Engineer: A phenylalanine sits beside a leucine in a loop of our target, a HAD family hydrolase from Streptomyces, facing a 67-residue minibinder.

Target: VRTPAAPVARPPAELLADAETVLFGFDGPLTRLFTAPSARAAALDLLSLVAEHRDPEDALAGRPPGDPDVAGRELFAHPLDVLRTFARDRLGPLLRDRLDELELRAVPDAPTTHHSVVLVRTLHAAGRRVGVVTDVCEQAVRRSLEAYRLPLAGVHGRDDDLRRLMPDPHCLLRALRPLGTPAATGVLIGSTLAELAAAKTVGLRFIGLARNPTAEQALIEAGCDATVSSLTPVLEAARSL

Starting binder: KISKKEALKKMDEAYDEMDKKLEEGSPDKKELKKEYKEYKKMIKEGGNPTKILFIFRIFVKVIAARQ

Computed backbone of the complex, before any changes:
Amino acid sequence: VRTPAAPVARPPAELLADAETVLFGFDGPLTRLFTAPSARAAALDLLSLVAEHRDPEDALAGRPPGDPDVAGRELFAHPLDVLRTFARDRLGPLLRDRLDELELRAVPDAPTTHHSVVLVRTLHAAGRRVGVVTDVCEQAVRRSLEAYRLPLAGVHGRDDDLRRLMPDPHCLLRALRPLGTPAATGVLIGSTLAELAAAKTVGLRFIGLARNPTAEQALIEAGCDATVSSLTPVLEAARSL
Amino acid sequence: KISKKEALKKMDEAYDEMDKKLEEGSPDKKELKKEYKEYKKMIKEGGNPTKILFIFRIFVKVIAARQ
């Protein structure tokens, strides 16, 4: 019987063995900025802001939220779903500023993901360039990670242009360019369909952190190279470098 | 602004209209029902009826666009 708690499309060691660059998503792989309930609450906070400025008949202007392949099946489960929906709307900057505020407020109570700090240090000690790439505002990322003094080659937060939110590949390209390494020798450790889609577009390998079987199945169906239920097997792989 | 009673009525109408258009057993039908129950509960527990109805109507429009 296959071991259901040990996700294995490909082992992380195979993906990391010749990886010159390892990029981390922030919310999920490095910290738990939002839980499922708090992500939902943040999404509803943003929609309430839309309600203050829009008539419901005009709110979407024929623009549905993202494809389930990148946004997941639950509607507006995450505040990024709202930002993507209104990315071209004149309210976009207002919604972005509100989300920045919510993200910054979440930082003091957001624990790091188990093994994340030691994993970053282990990869760095093995000669790999390690960076962060995320659709979370950069100030929140830096504030969250400040105390750990991680040896990061770069930190790249949400783009000012909301049309560049993942699955748009722009943020990954921006993160890779200063490093000068081909995307094919890089790995993104992430957790979302949007990250996976962006990684596929640029040719990054992808290790998906999936905290439950539904999330794991979604990543597998979307063609994820490897899924893990925790960073433990990734750290084990890193220690073998 | 609308009353709690009027918001619940409009929400029931929007739900019923969309639900009958959705295929039995589909993921969107299940999701619509889940959100309908959640938002009705929010109104009954004292949430702002105008804002909650607005948000539910957005969900209905999203589901309609996915058809």

Analyst: Those are target F76 and L75. All structures and outcomes here are computed from a model of the interface, not measured. Substitutions are in the binder, and the residues they touch are the target's.

Engineer: The first trial is I2Y, at a loop isoleucine with no lasting target contact. What happens?

Analyst: It ranks better and becomes the working design. Tyrosine makes no lasting contact either, so the interface doesn't explain the gain.

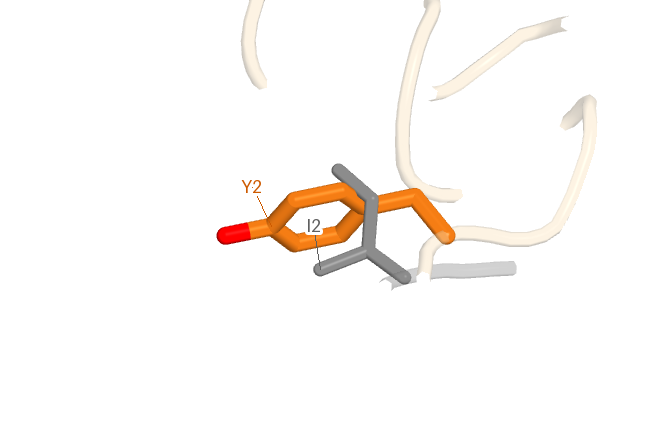
I2Y has no target residue near enough to draw; close-ups show old side chains gray, new ones orange and target residues blue. These views use one predicted model apiece and draw its polar contacts as dashes; the text follows the consensus of the predictions, so the two can differ.

Engineer: And I63M, where isoleucine in helix 3 rests against L75?

Analyst: Predicted affinity increases, so M63 stays. It still touches L75, and binder R66 gains a hydrogen bond to R73's backbone. Flexible methionine may fit the leucine more comfortably.

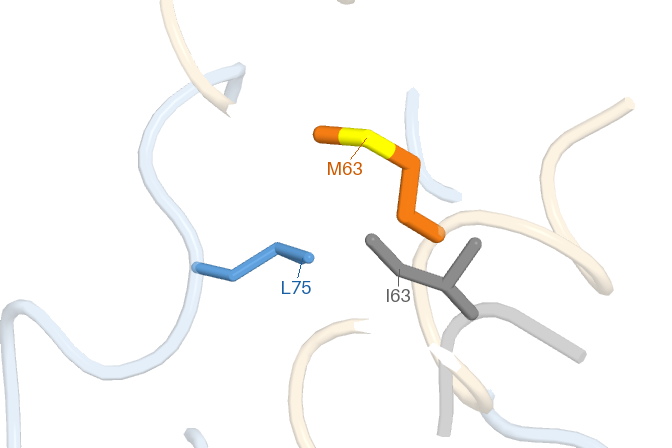
I63M is shown with target L75.

Engineer: What about M63Q, at that same contact with L75?

Analyst: Computed binding drops sharply, and we keep methionine. Glutamine reaches L75 too, but its polar amide probably makes a poor partner for leucine.

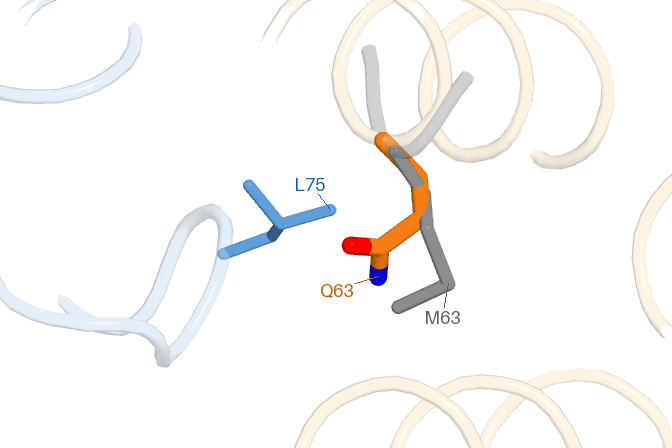
M63Q appears beside target L75.

Engineer: F54Y changes a helix 3 ring lying against A51 and P56.

Analyst: It is predicted to be helpful and joins the working design. Tyrosine keeps those partners, with no evident hydrogen bond to explain the hydroxyl's benefit.

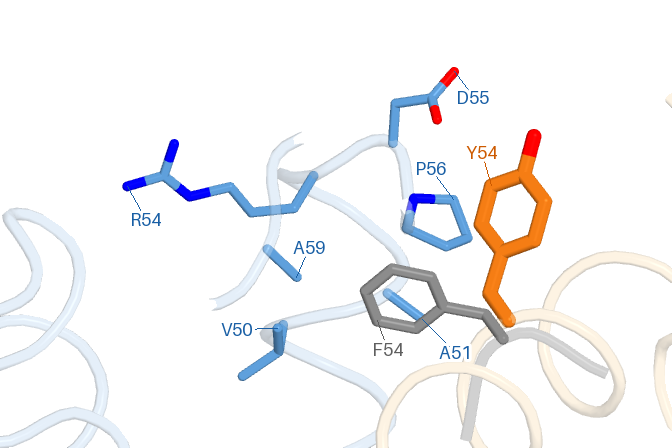
F54Y is shown among target V50, A51, R54, D55, P56 and A59.

Engineer: A65 makes a backbone hydrogen bond with G66. How does A65L fare?

Analyst: It ranks about the same, so alanine remains. Leucine adds packing against L60 and R63 and a backbone bond to D67, but extra contacts need not improve a prediction.

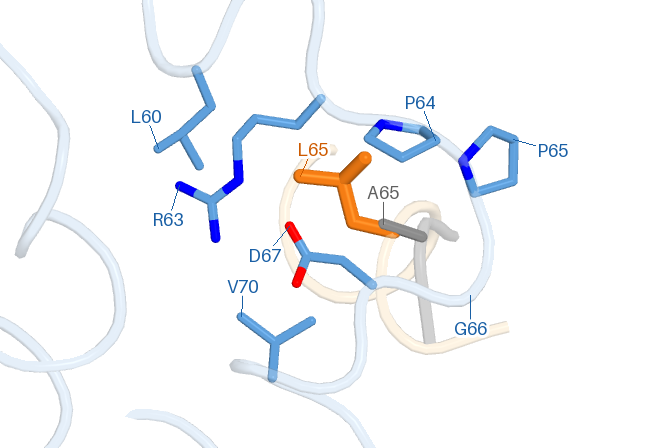
A65L is drawn with target L60, R63, G66 and D67.

Engineer: K51 touches S48 and forms a salt bridge with E52. What does K51E do?

Analyst: It ranks far worse and is dropped. The model cannot place this binder with confidence. Repulsion between the new glutamate and E52 is a plausible cause.

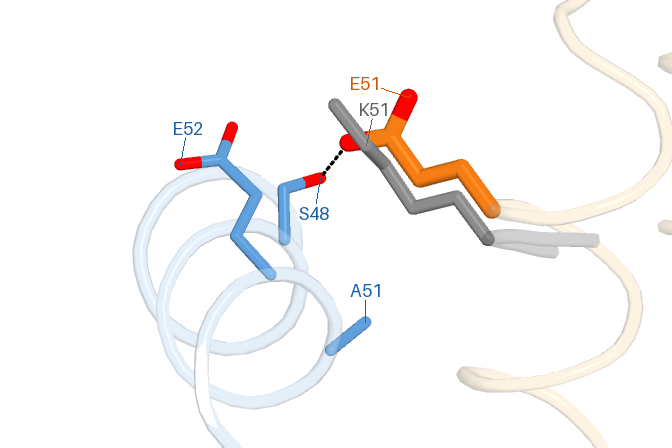
K51E is shown with target S48, A51 and E52.

Engineer: Next is K1G+E35H+R57N. K1 has no stable partner, E35 in helix 2 pairs with R40, and R57 lies against P56.

Analyst: Predicted binding is weaker, so none is kept. H35 hydrogen-bonds to R40 in place of the salt bridge, N57 only grazes P56, and G1 stays unengaged. This trial cannot apportion the blame.

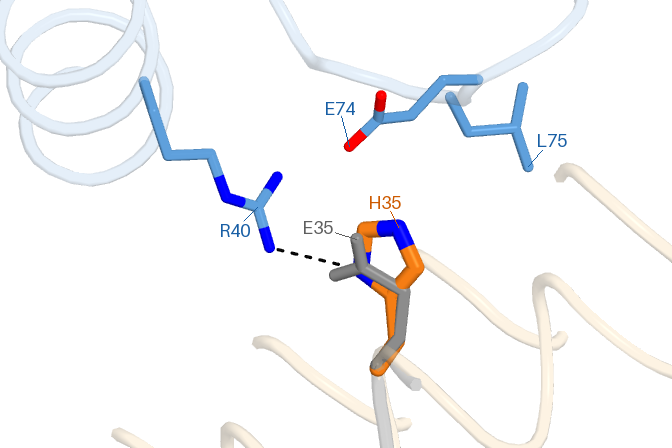
E35H is shown with target R40, E74 and L75.

Engineer: And R57N alone, replacing that arginine against P56?

Analyst: It ranks much worse, and arginine stays. Asparagine touches P56, but binder K61 loses its hydrogen bond to that proline's backbone. In this setting, the shorter side chain may support the local fit less well.

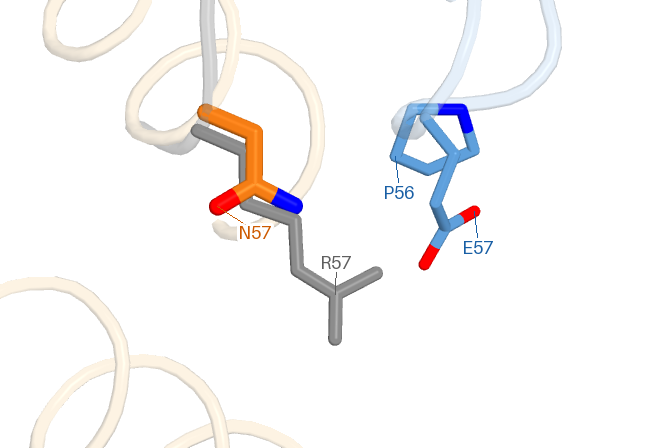
R57N appears with target P56 and E57.

Engineer: I58, in helix 3, nestles against V50, F76 and F86. What about I58W?

Analyst: Predicted affinity decreases steeply, and it is discarded. No reliable pose emerges; tryptophan is probably too bulky for this hydrophobic recess.

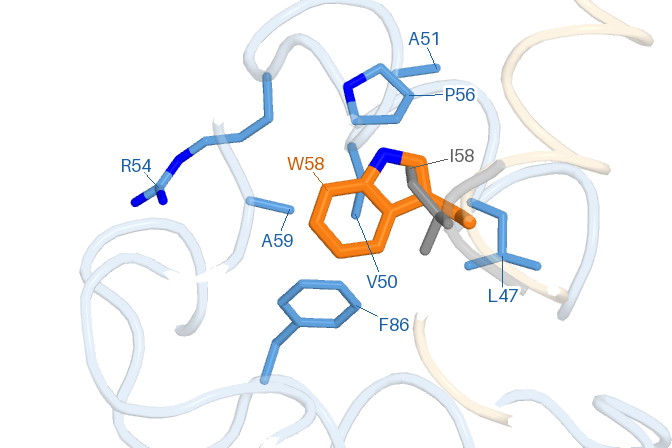
I58W is drawn among target L47, V50, A51, P56 and F86.

Engineer: R66, near the binder's end, touches L75 and hydrogen-bonds to R73's backbone. How does R66N do?

Analyst: Computed binding goes down, so R66 remains. Asparagine merely brushes R63, G66 and L75, apparently lacking the reach for that bond.

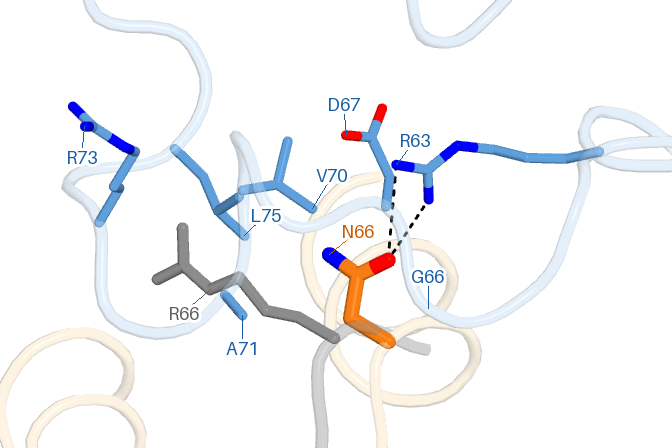
R66N is shown with target R63, G66, R73 and L75.

Engineer: Take E38K+Y54F+F59I. E38 forms a salt bridge with R40, Y54 touches A51 and P56, and F59 meets L75 and F76.

Analyst: The combination is predicted to be very harmful and is set aside. K38 pairs with E74 but puts positive charge near R40, while binder K34 loses its bridge to E74. F54 spreads over more of its patch, and I59 retains both partners. Charge repulsion and undoing F54Y may both contribute.

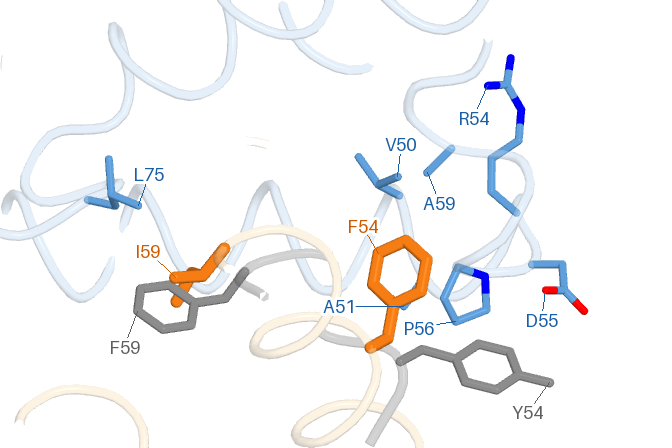
Y54F and F59I are drawn with target A51, R54, P56, A59 and L75.

Engineer: Now R57N+I58L+V62M. R57 touches P56; I58 touches V50, F76 and F86; V62 touches L60, L75 and F76.

Analyst: Predicted binding is stronger, and all three enter the working design. N57 hydrogen-bonds to P56's backbone and meets L60. L58 exchanges V50 for P65, M62 extends to P65 and T85, and binder Y2 now engages P56 and E57. Since R57N alone ranks much worse, repacking by its neighbours may be what accommodates it, though neither is tested alone.

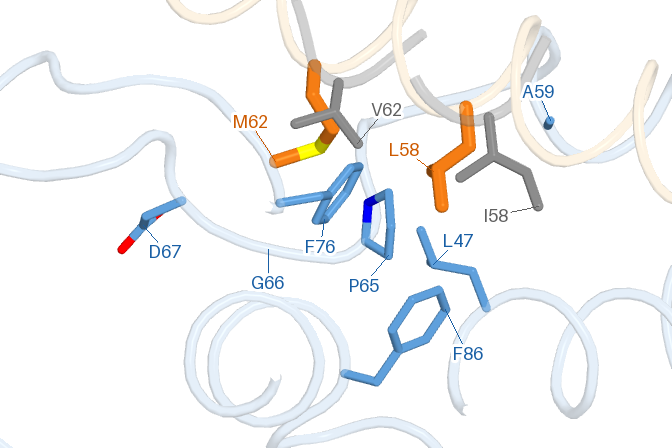
V62M and I58L are shown with target L47, P65, F76 and F86.

Engineer: Y54 now covers V50, A51, R54, P56 and A59. What follows from Y54G?

Analyst: Computed binding falls a long way, so tyrosine stays. Glycine hardly reaches A51 and P56, the binder shifts, and its Y2 loses contact. The ring likely anchors the pose, and glycine may also loosen the helix.

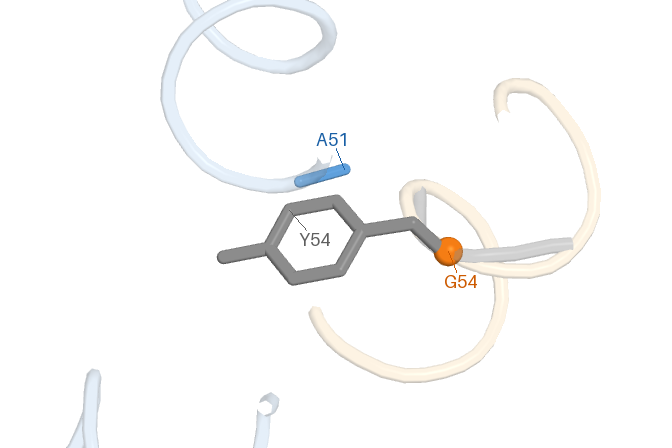
Y54G is shown with target A51, the old binder superimposed on the new pose.

Engineer: What about F59S, where phenylalanine now leans on L75?

Analyst: It ranks better and is carried forward. Serine only skims L75 and F76, while binder E35 trades its R40 bridge for packing against L75, and M62 moves from L75 to P68. Removing the ring may let its neighbours settle more favorably.

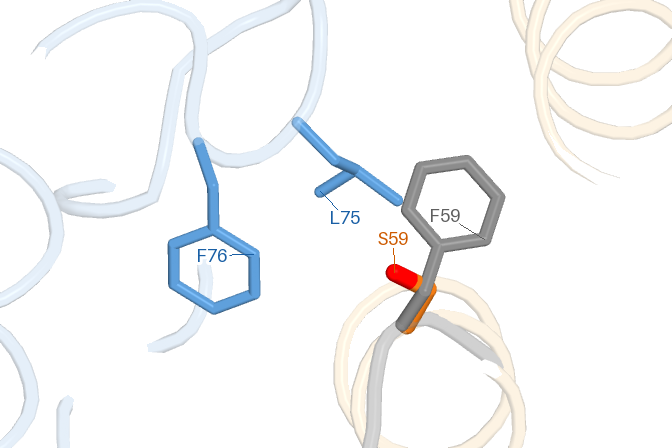
F59S appears with target L75 and F76.

Engineer: M62 lies against P65, P68, F76 and T85. And M62W?

Analyst: Predicted affinity decreases greatly, and methionine is retained. Tryptophan picks up A71 and L75 but gives up P68 and T85. A rigid ring probably cannot follow the space a slender chain fills.

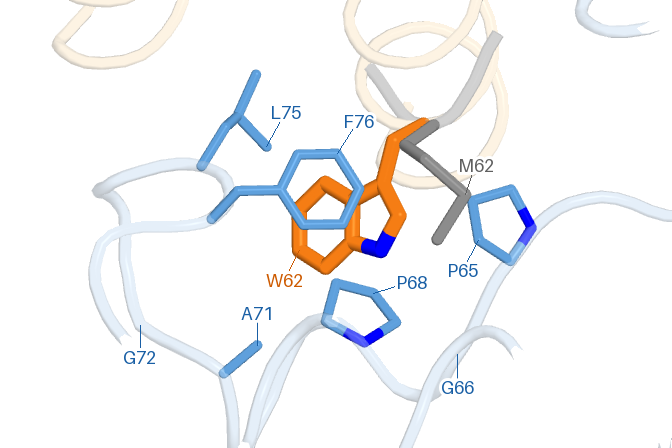
M62W is drawn among target P65, P68, A71, L75 and F76.

Engineer: Y2 touches P56 and hydrogen-bonds to E57. How does Y2N compare?

Analyst: Predicted binding is far weaker, so Y2 remains. Asparagine holds neither contact. Tyrosine's size may matter here, although its original advantage appeared without these contacts.

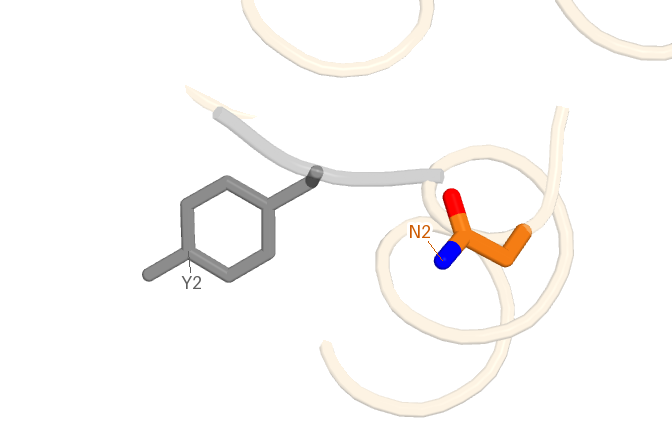
Y2N is shown with the old binder superimposed on the new pose and no target residue near enough to draw.

Engineer: Consider E31V+Y39A+A65P. E31 touches E74 and hydrogen-bonds to L75's backbone, Y39 bonds to R40 and touches L44, and A65 meets P64 and P68.

Analyst: The set ranks worse and is not adopted. V31 touches G72 and L75 without the hydrogen bond, A39 loses contact, and binder P65 meets G66. Lost bonds or proline straining the helix could each be responsible.

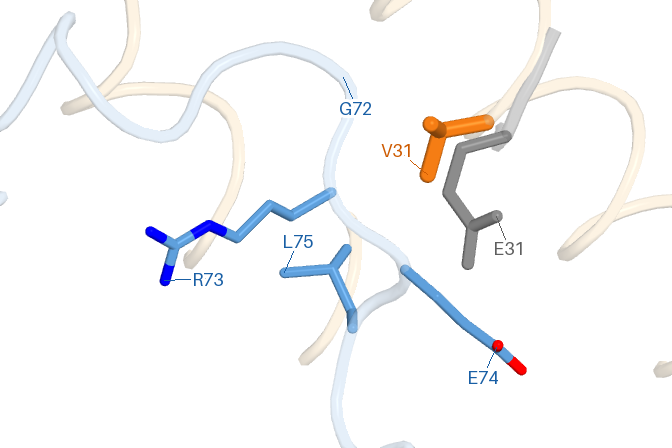
E31V is shown with target G72, R73, E74 and L75.

Engineer: Which design is best overall?

Analyst: The one carrying I2Y+F54Y+R57N+I58L+F59S+V62M+I63M. It ranks far better than the start, with a confidently predicted interface.

Final binder: KYSKKEALKKMDEAYDEMDKKLEEGSPDKKELKKEYKEYKKMIKEGGNPTKILYIFNLSVKMMAARQ

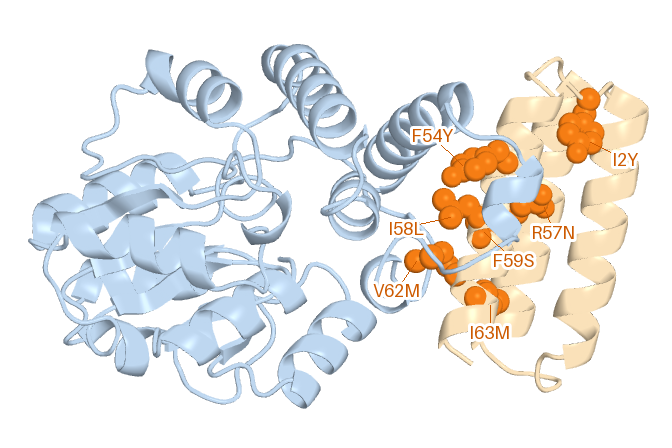
The final complex shows the target pale blue, the binder pale orange and changed side chains as orange spheres.

Engineer: So what does this target want from a binder?

Analyst: The predictions favor a largely hydrophobic face on helix 3: tyrosine at 54 over target A51 and P56, moderately sized aliphatic chains at 58 and 62 against F76, and methionine at 63 against L75. Serine outranks phenylalanine at 59 in the repacked design, and asparagine at 57 is favored only alongside L58 and M62.

Around that core, they favor binder K51 opposite target E52, R66 reaching R73's backbone, and Y2 beside P56 and E57. Binder E31, E38 and Y39 supply polar contacts, though their individual worth is untested. Avoid tryptophan at 58 or 62, glycine at 54, glutamate at 51, glutamine at 63, and asparagine at 2 or 66.